# Tuning a minibinder against a Flavobacteriaceae DUF6146 protein

The target is a DUF6146 family protein from Flavobacteriaceae.

Target sequence: MKSTAHYYLIILLCLVTVYSCNMTKIKQDANTNEEPVVIKNDSLSYEITIIDPGFTNYLNTVARPPGYHSLIFLENKNRLYVSVWNSRVNSPTNFNPNVYSNIIDYDPFINYGYDVNYKLFNYFEFAQRKYRMRLR

Starting binder: NSEGMTEEERQARRREFYRYIFKALRNGVKFSDEDFDELDRKYGDDPLLKYVIDALREAKEEAEAQ

Structure prediction before any mutation:
């Protein structure tokens, strides 16, 4: 039977999943002291850190309040928006890498909860306005 | 052929689509016109998935127009 070899394989697989922690950093201005917006779900070890001047103000003023959009609506929009965003990250000769600076790690099968989806959705809404572009 | 498809079957096809798309995009894949035609043929009968396919195709078309 196996044994210690299978045990080490299982440990290695666990280490890979832990090492693949769902963390994303979007930093759109390297020279700002703007406080980051941290979008997280601690029970999932999931975090998106966004440093994009004006986003905190957008969340507090322009964004629709939490509860206005359903979770299902937010999840569907985020699947679409992340897909388009990541496709543009993959095309840096055609899309400004100072805008589309990093892949956003979003798994369409994980229930990140309302707060994560709400803030991520509003980042995309904010970014479309700030950078004068449409993700859709 | 979404006619007669159960909700469970529709959700399974949506999971298959999103698993493929998100994995490809994380790995740096750039979809060709041929890829979009195949996606549209396979998944385009679902309005939610067609909307995603069309959005990704538009992003490629915008890149080509530059």
């Amino acid at each position: 039977m196996k044994s210690t070899a299978h045990y080490y394989l299982i440990i290695l697989l666990c280490l890979v999943t832990v090492y693949s922690c769902n963390m994303t950093k979007i930093k759109q201005d390297a020279n700002t002291n703007e406080e980051p917006v941290v979008i997280k779900n601690d029970s999932l070890s999931y975090e998106i850190t966004i440093i994009d001047p004006g986003f905190t103000n957008y969340l507090n003023t322009v964004a629709r309040p939490p509860g206005y959009h359903s979770l299902i609506f937010l999840e569907n929009k985020n699947r679409l928006y992340v897909s388009v965003w990541n496709s543009r990250v993959n095309s840096p000769t055609n899309f400004n890498p100072n805008v589309y600076s990093n892949i956003i790690d979003y798994d369409p099968f994980i229930n990140y909860g309302y707060d994560v989806n709400y803030k991520l959705f509003n980042y995309f809404e904010f970014a479309q306005r700030k950078y004068r572009m449409r993700l859709r | 052929n979404s006619e007669g498809m159960t909700e469970e079957e529709r959700q399974a096809r949506r999971r298959e689509f999103y698993r493929y798309i998100f994995k490809a995009l994380r790995n740096g894949v750039k979809f060709s016109d041929e890829d979009f035609d195949e996606l549209d043929r396979k998944y385009g009968d679902d309005p939610l998935l067609k909307y995603v396919i069309d959005a990704l195709r538009e992003a490629k078309e915008e890149a080509e127009a530059q």

All structures and effects on binding here are computed predictions, presumably sensible estimates, and none has been measured.

## Where the binder meets the target's helix

Once L25V is introduced in helix 1, the design is predicted to bind far more weakly. The binder's Leu25 rests against the target's Ser83, Asn86 and Ser87, while its backbone hydrogen-bonds to the target's Asn90. Valine is shorter and branches closer to the backbone, which may cost packing that this design depends on. The variant cannot be placed reliably on the target, so that remains a guess, and the starting design stays the incumbent.

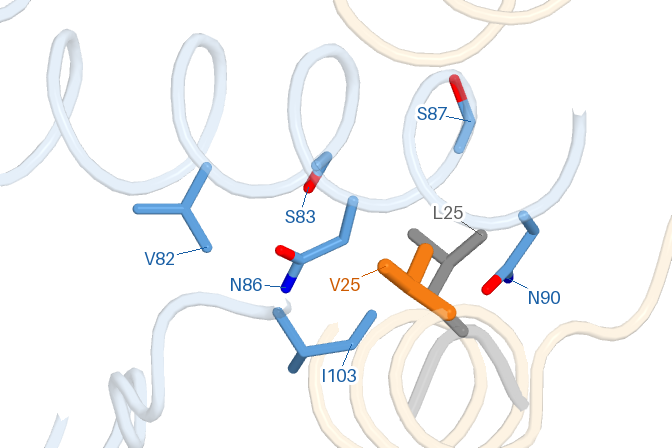
L25V overlaid on the earlier design's pose near the target's Ser83, Asn86, Ser87 and Asn90, with the old side chain gray, the new one orange and target residues blue. Only one of the repeated predictions is pictured each time, with dashes for its possible hydrogen bonds; some don't hold up in repeat predictions, and the text doesn't count them.

For A55G, in helix 3, the predicted call is far worse. The methyl group of the binder's Ala55 lies against the target's Arg136, and without it no trustworthy binding mode emerges. Glycine removes that packing surface and tends to loosen a helix, so either effect could contribute. Alanine stays.

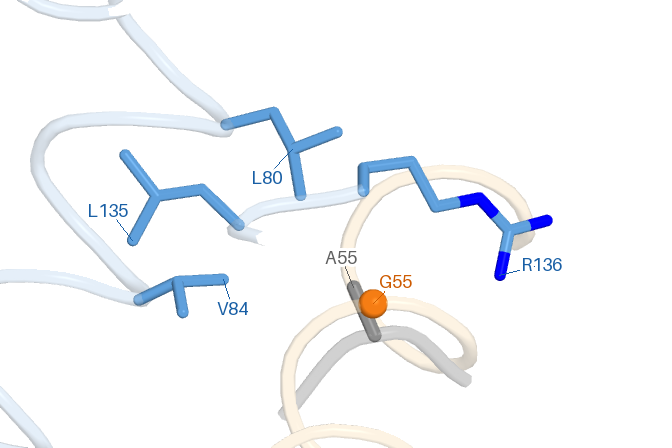
A55G beside the target's Leu80, Val84, Leu135 and Arg136.

## Helix 3 against the target's Arg88 and Arg136

With A59D in place, modelled binding is far stronger than for the incumbent. The binder's Ala59 only grazes the target's Val84, Ser87, Arg88 and Phe95, whereas aspartate forms a salt bridge with Arg88 and packs against Phe95. The binder's Glu62 gives up its own bridge to that arginine. Position 59 seems the better place from which to meet the charge, perhaps because a short acidic side chain there also fills underused space. A59D is carried forward.

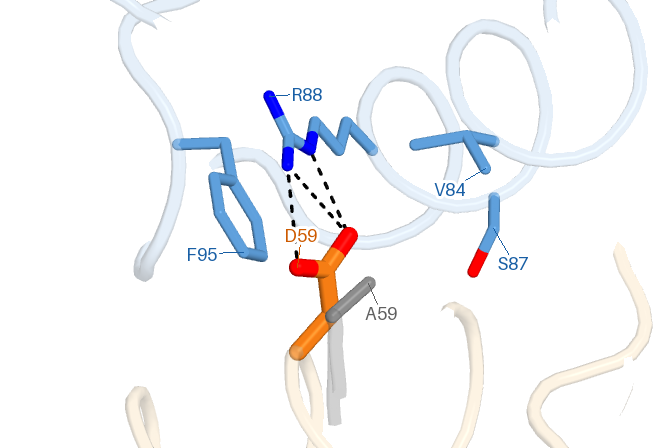
A59D among the target's Val84, Ser87, Arg88 and Phe95.

Y51A, when placed in the new incumbent, shifts predicted binding favorably. The binder's Tyr51 leans on the target's Leu80 and Arg136, while alanine just brushes Leu80. The contacts alone do not explain why less packing should help, though the bulky ring may hinder the seating of helix 3. Y51A joins A59D in the incumbent.

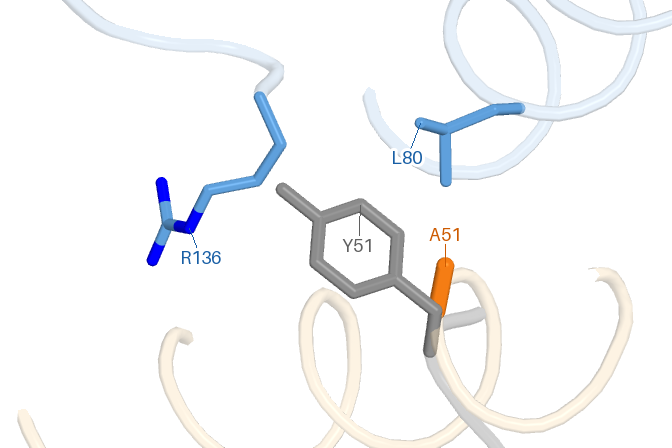
Y51A next to the target's Leu80 and Arg136.

When it comes to E58Q, computed binding stays about where it was. The salt bridge from the binder's Glu58 to the target's Arg136 becomes a hydrogen bond from glutamine. A neutral polar group of the same reach apparently serves as well, so not every acid facing an arginine gains much from its charge. The incumbent keeps Glu58.

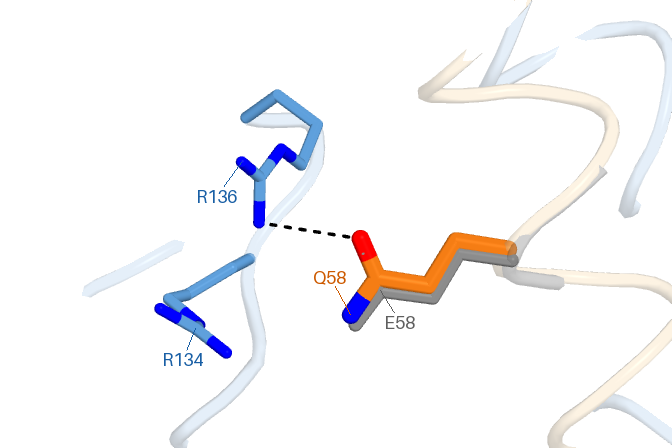
E58Q with the target's Arg134 and Arg136.

## Helix 1 across the target's loop and helix

Between the incumbent and the R19N variant, neither is predicted to be the better binder. The binder's Arg19 lies against Phe109 in a target loop, and asparagine maintains that contact. Neither length nor positive charge appears essential here, and the change is not kept.

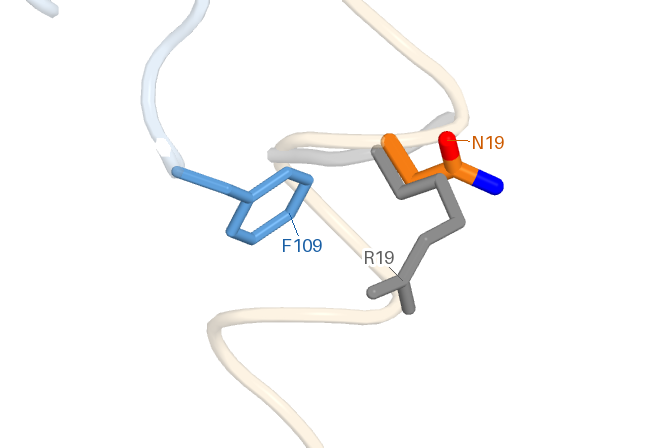
R19N beside the target's Phe109.

Once Y18F is introduced, the design is expected to be a weaker binder. The binder's Tyr18 spans the target's Arg79, Pro108 and Phe109. Phenylalanine holds on to Arg79 and Pro108 but loses Phe109. The side chains differ only by a hydroxyl, which may extend the contact surface or orient the ring toward the target's loop. Tyr18 stays.

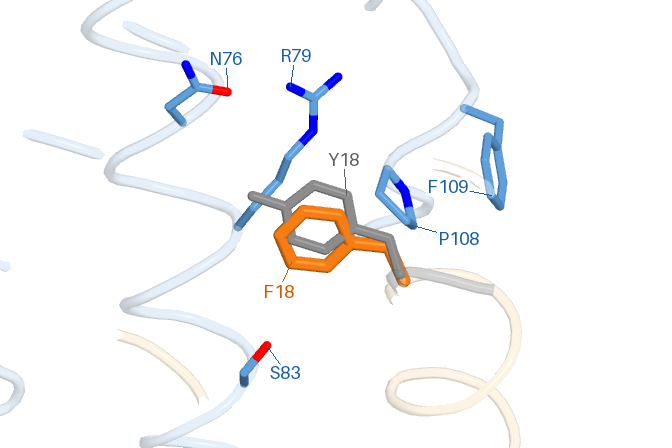
Y18F near the target's Arg79, Pro108 and Phe109.

For F22M, the computed verdict is worse. One helical turn along, the binder's Phe22 sits between Arg79 and Val82 of the target's helix and Tyr106 and Pro108 of its loop. Methionine keeps Val82 and Pro108 and picks up Ser83, but lets go of Arg79 and Tyr106. The binder's Leu25 also gains contact with the target's Asn86, without making up the difference. A flexible chain probably fills this site less well than a flat ring, and phenylalanine is retained.

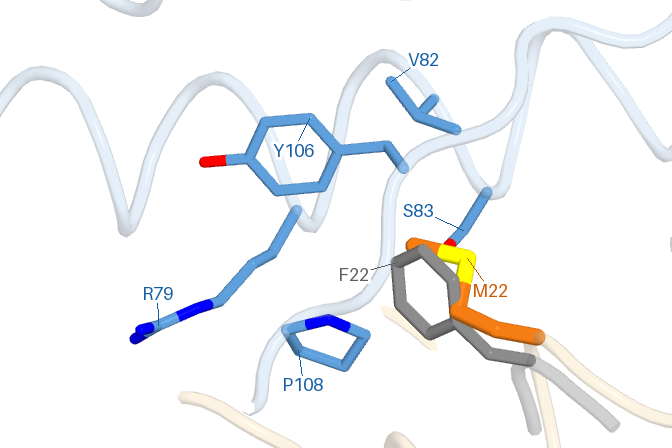
F22M among the target's Arg79, Val82, Ser83, Tyr106 and Pro108.

With L25F in place, predicted binding is far weaker than for the incumbent. Locally little looks amiss: the ring keeps leucine's contacts with the target's Ser83 and Ser87 and adds Asn86, and the backbone bond to Asn90 survives. Elsewhere, however, the binder's Phe22 comes off the target's Arg79, and the binder's Arg26 loses its salt bridge to the target's Asp105. The larger side chain may nudge helix 1 out of position, and it is set aside.

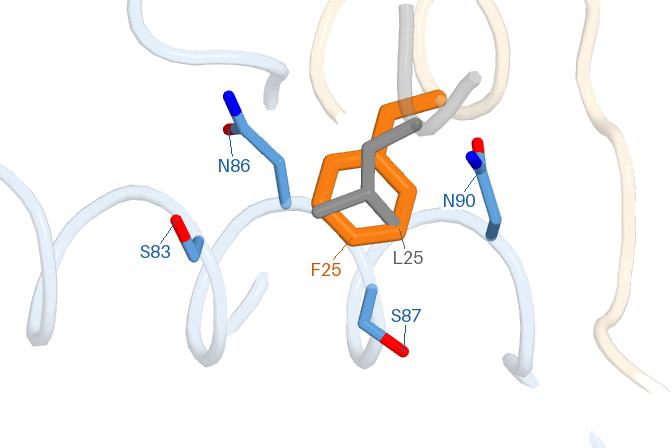
L25F facing the target's Ser83, Asn86, Ser87 and Asn90.

F22Y, placed in the incumbent, shifts modelled binding sharply for the worse. Tyrosine still touches the target's Tyr106 and Pro108 but leaves Arg79 and Val82, and the binder's Tyr18 loses the target's Phe109. There seems to be no comfortable place for a hydroxyl with the ring in its original seat. Phe22 remains.

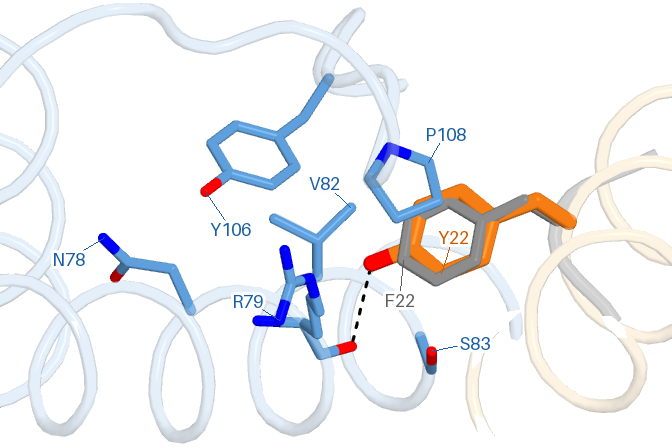
F22Y with the target's Arg79, Val82, Tyr106 and Pro108.

## The end of helix 1 and the target's Asn90

When it comes to L25V, now on the background of A59D and Y51A, predicted binding gets better. Compared with leucine, valine trades the target's Ser83 for Asn86, keeping Ser87 and the backbone bond to Asn90. New hydrogen bonds appear nearby: the backbone of the binder's Arg26 reaches the target's Asn90, and the binder's Lys30, in the following loop, bonds to the target's Ser91 and to the backbone of Asn90.

The smaller side chain may let this end of the helix settle closer. The same change fared far worse in the starting design, so the altered helix 3 presumably supplies support that was missing, although the parts played by A59D and Y51A cannot be separated. L25V enters the incumbent.

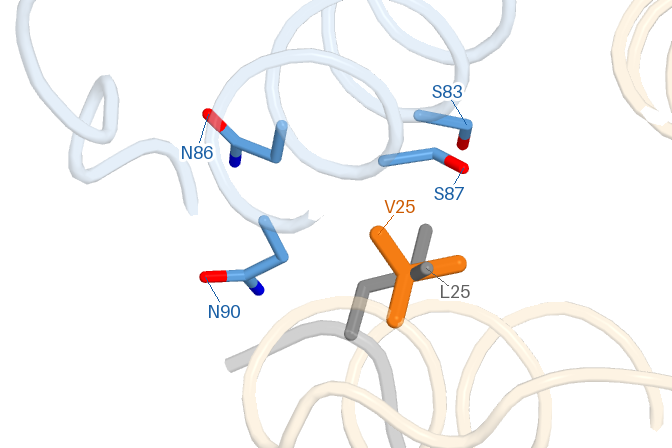
L25V beside the target's Ser83, Asn86, Ser87 and Asn90.

## Around the target's Pro108 and Phe109

Of the updated incumbent and its F22Y variant, the better predicted binder is by far the incumbent. The binder's Phe22 now rests on the target's Arg79, Val82 and Pro108. Tyrosine instead hydrogen-bonds to the target's Asp105 and lies along Tyr106, Asp107 and Pro108. Again the ring loses the target's helix, and a new polar contact apparently cannot repay that.

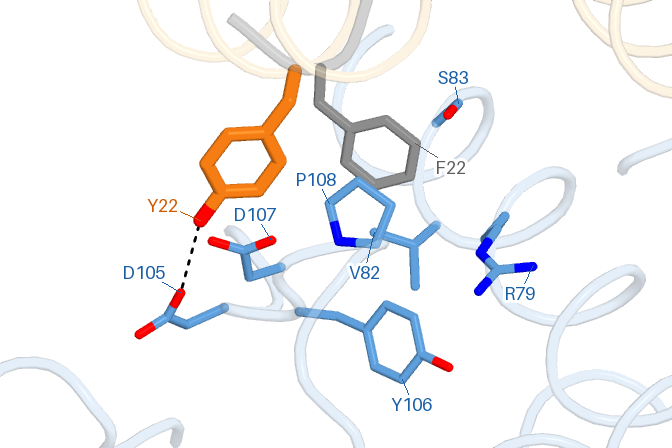
F22Y near the target's Arg79, Val82, Asp105, Tyr106, Asp107 and Pro108.

Once R15K is introduced, the design is predicted to bind neither more tightly nor more weakly. Earlier in helix 1, the binder's Arg15 touches the target's Phe109, and lysine does likewise. Both are long and positively charged, which may be why they are interchangeable here. Arg15 stays.

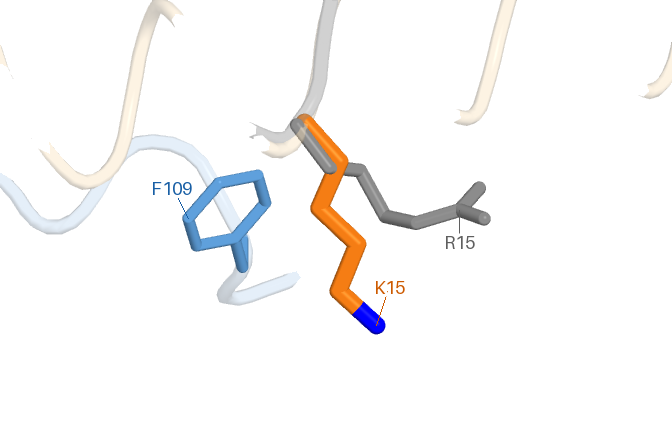
R15K next to the target's Phe109.

For F22H, the predicted call is far worse. Histidine keeps the target's Pro108 and hydrogen-bonds to the backbone of Tyr106, but forfeits phenylalanine's contacts with Arg79 and Val82. The backbone bond from the binder's Arg26 to the target's Asn90 also goes. A smaller, more polar ring seems a poor match for a site built on nonpolar packing, and the change is dropped.

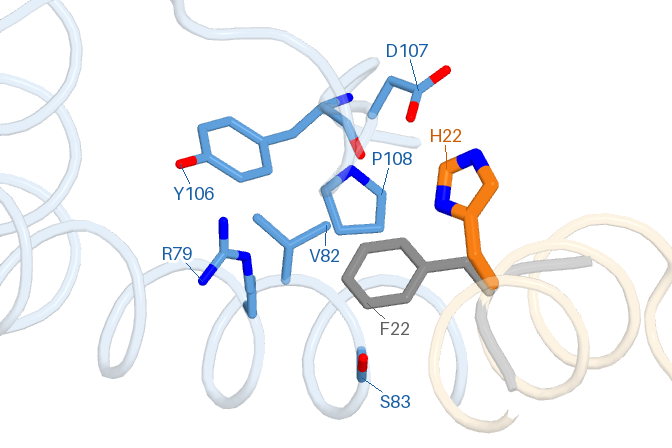
F22H among the target's Arg79, Val82, Tyr106 and Pro108.

With F22W in place, computed binding is far weaker than for the incumbent. Tryptophan bonds to the backbone of the target's Tyr106 and spreads over Tyr106, Asp107 and Pro108, leaving Arg79 and Val82. The binder also loses Tyr18's contact with the target's Phe109 and Arg26's backbone bond to the target's Asn90. The indole is probably too large for phenylalanine's seat, so Phe22 is kept.

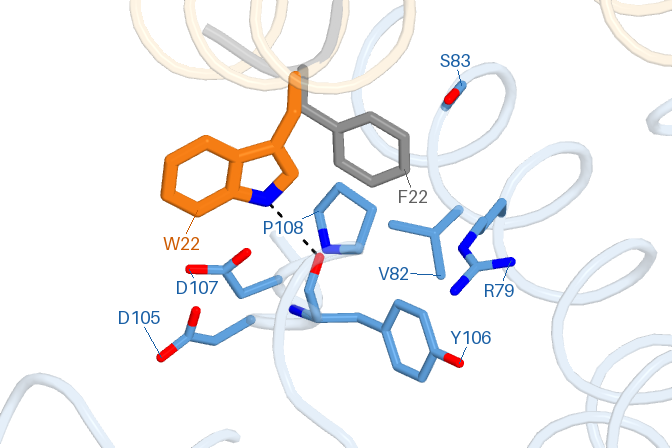
F22W with the target's Arg79, Val82, Tyr106, Asp107 and Pro108.

## Helix 3 at the target's Asn76

L48I, when placed in the incumbent, leaves predicted binding about where it was. The binder's Leu48 lies against the target's Asn76, as does isoleucine. This contact seems indifferent to where the side chain branches, and leucine stays.

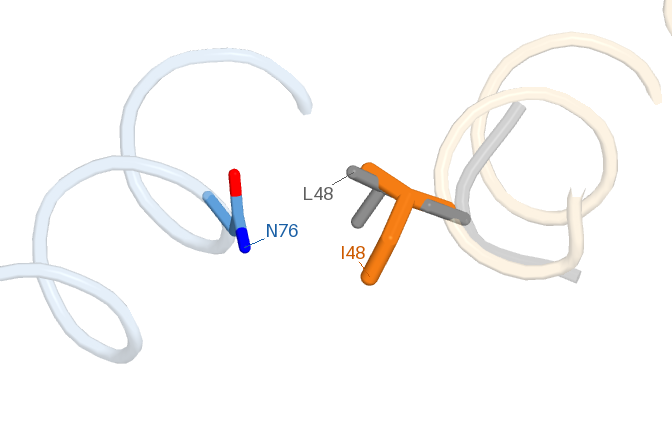
L48I beside the target's Asn76.

## The interface as a whole

The best design carries L25V, Y51A and A59D. It is predicted to bind far better than the starting design, and its interface is modelled with confidence.

Final binder: NSEGMTEEERQARRREFYRYIFKAVRNGVKFSDEDFDELDRKYGDDPLLKAVIDALREDKEEAEAQ

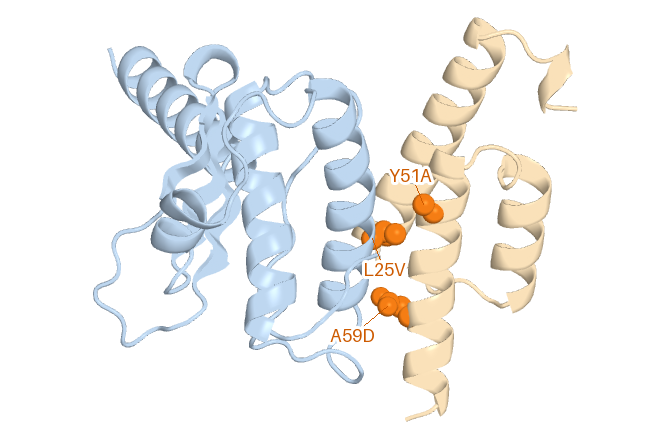
The final complex, with the target pale blue, the binder pale orange and the side chains changed by L25V, Y51A and A59D as orange spheres.

On helix 1, the predictions favor phenylalanine at binder position 22, bridging the target's Arg79, Val82 and Pro108. Methionine fares worse, and tyrosine, histidine and tryptophan far worse, even when they add a hydrogen bond. All of them lose the target's Arg79. At position 18, tyrosine is preferred to phenylalanine and reaches the target's Phe109. Position 25 suits an aliphatic residue rather than phenylalanine, with valine outdoing leucine only in the design that already carries Asp59 and Ala51. Beside it, the binder's Arg26 and Lys30 make polar contacts around the target's Asp105, Asn90 and Ser91, though neither is tested directly.

On helix 3, the predictions favor aspartate at position 59 to meet the target's Arg88, alanine over tyrosine at 51, and alanine over glycine at 55. Binder positions 15, 19, 48 and 58 each tolerate the one alternative tried, which preserves contact with the same target residue. The things to avoid, on these predictions, are glycine at 55, extra bulk at 22 or 25, and polar contacts gained at the cost of Phe22's packing against the target's helix.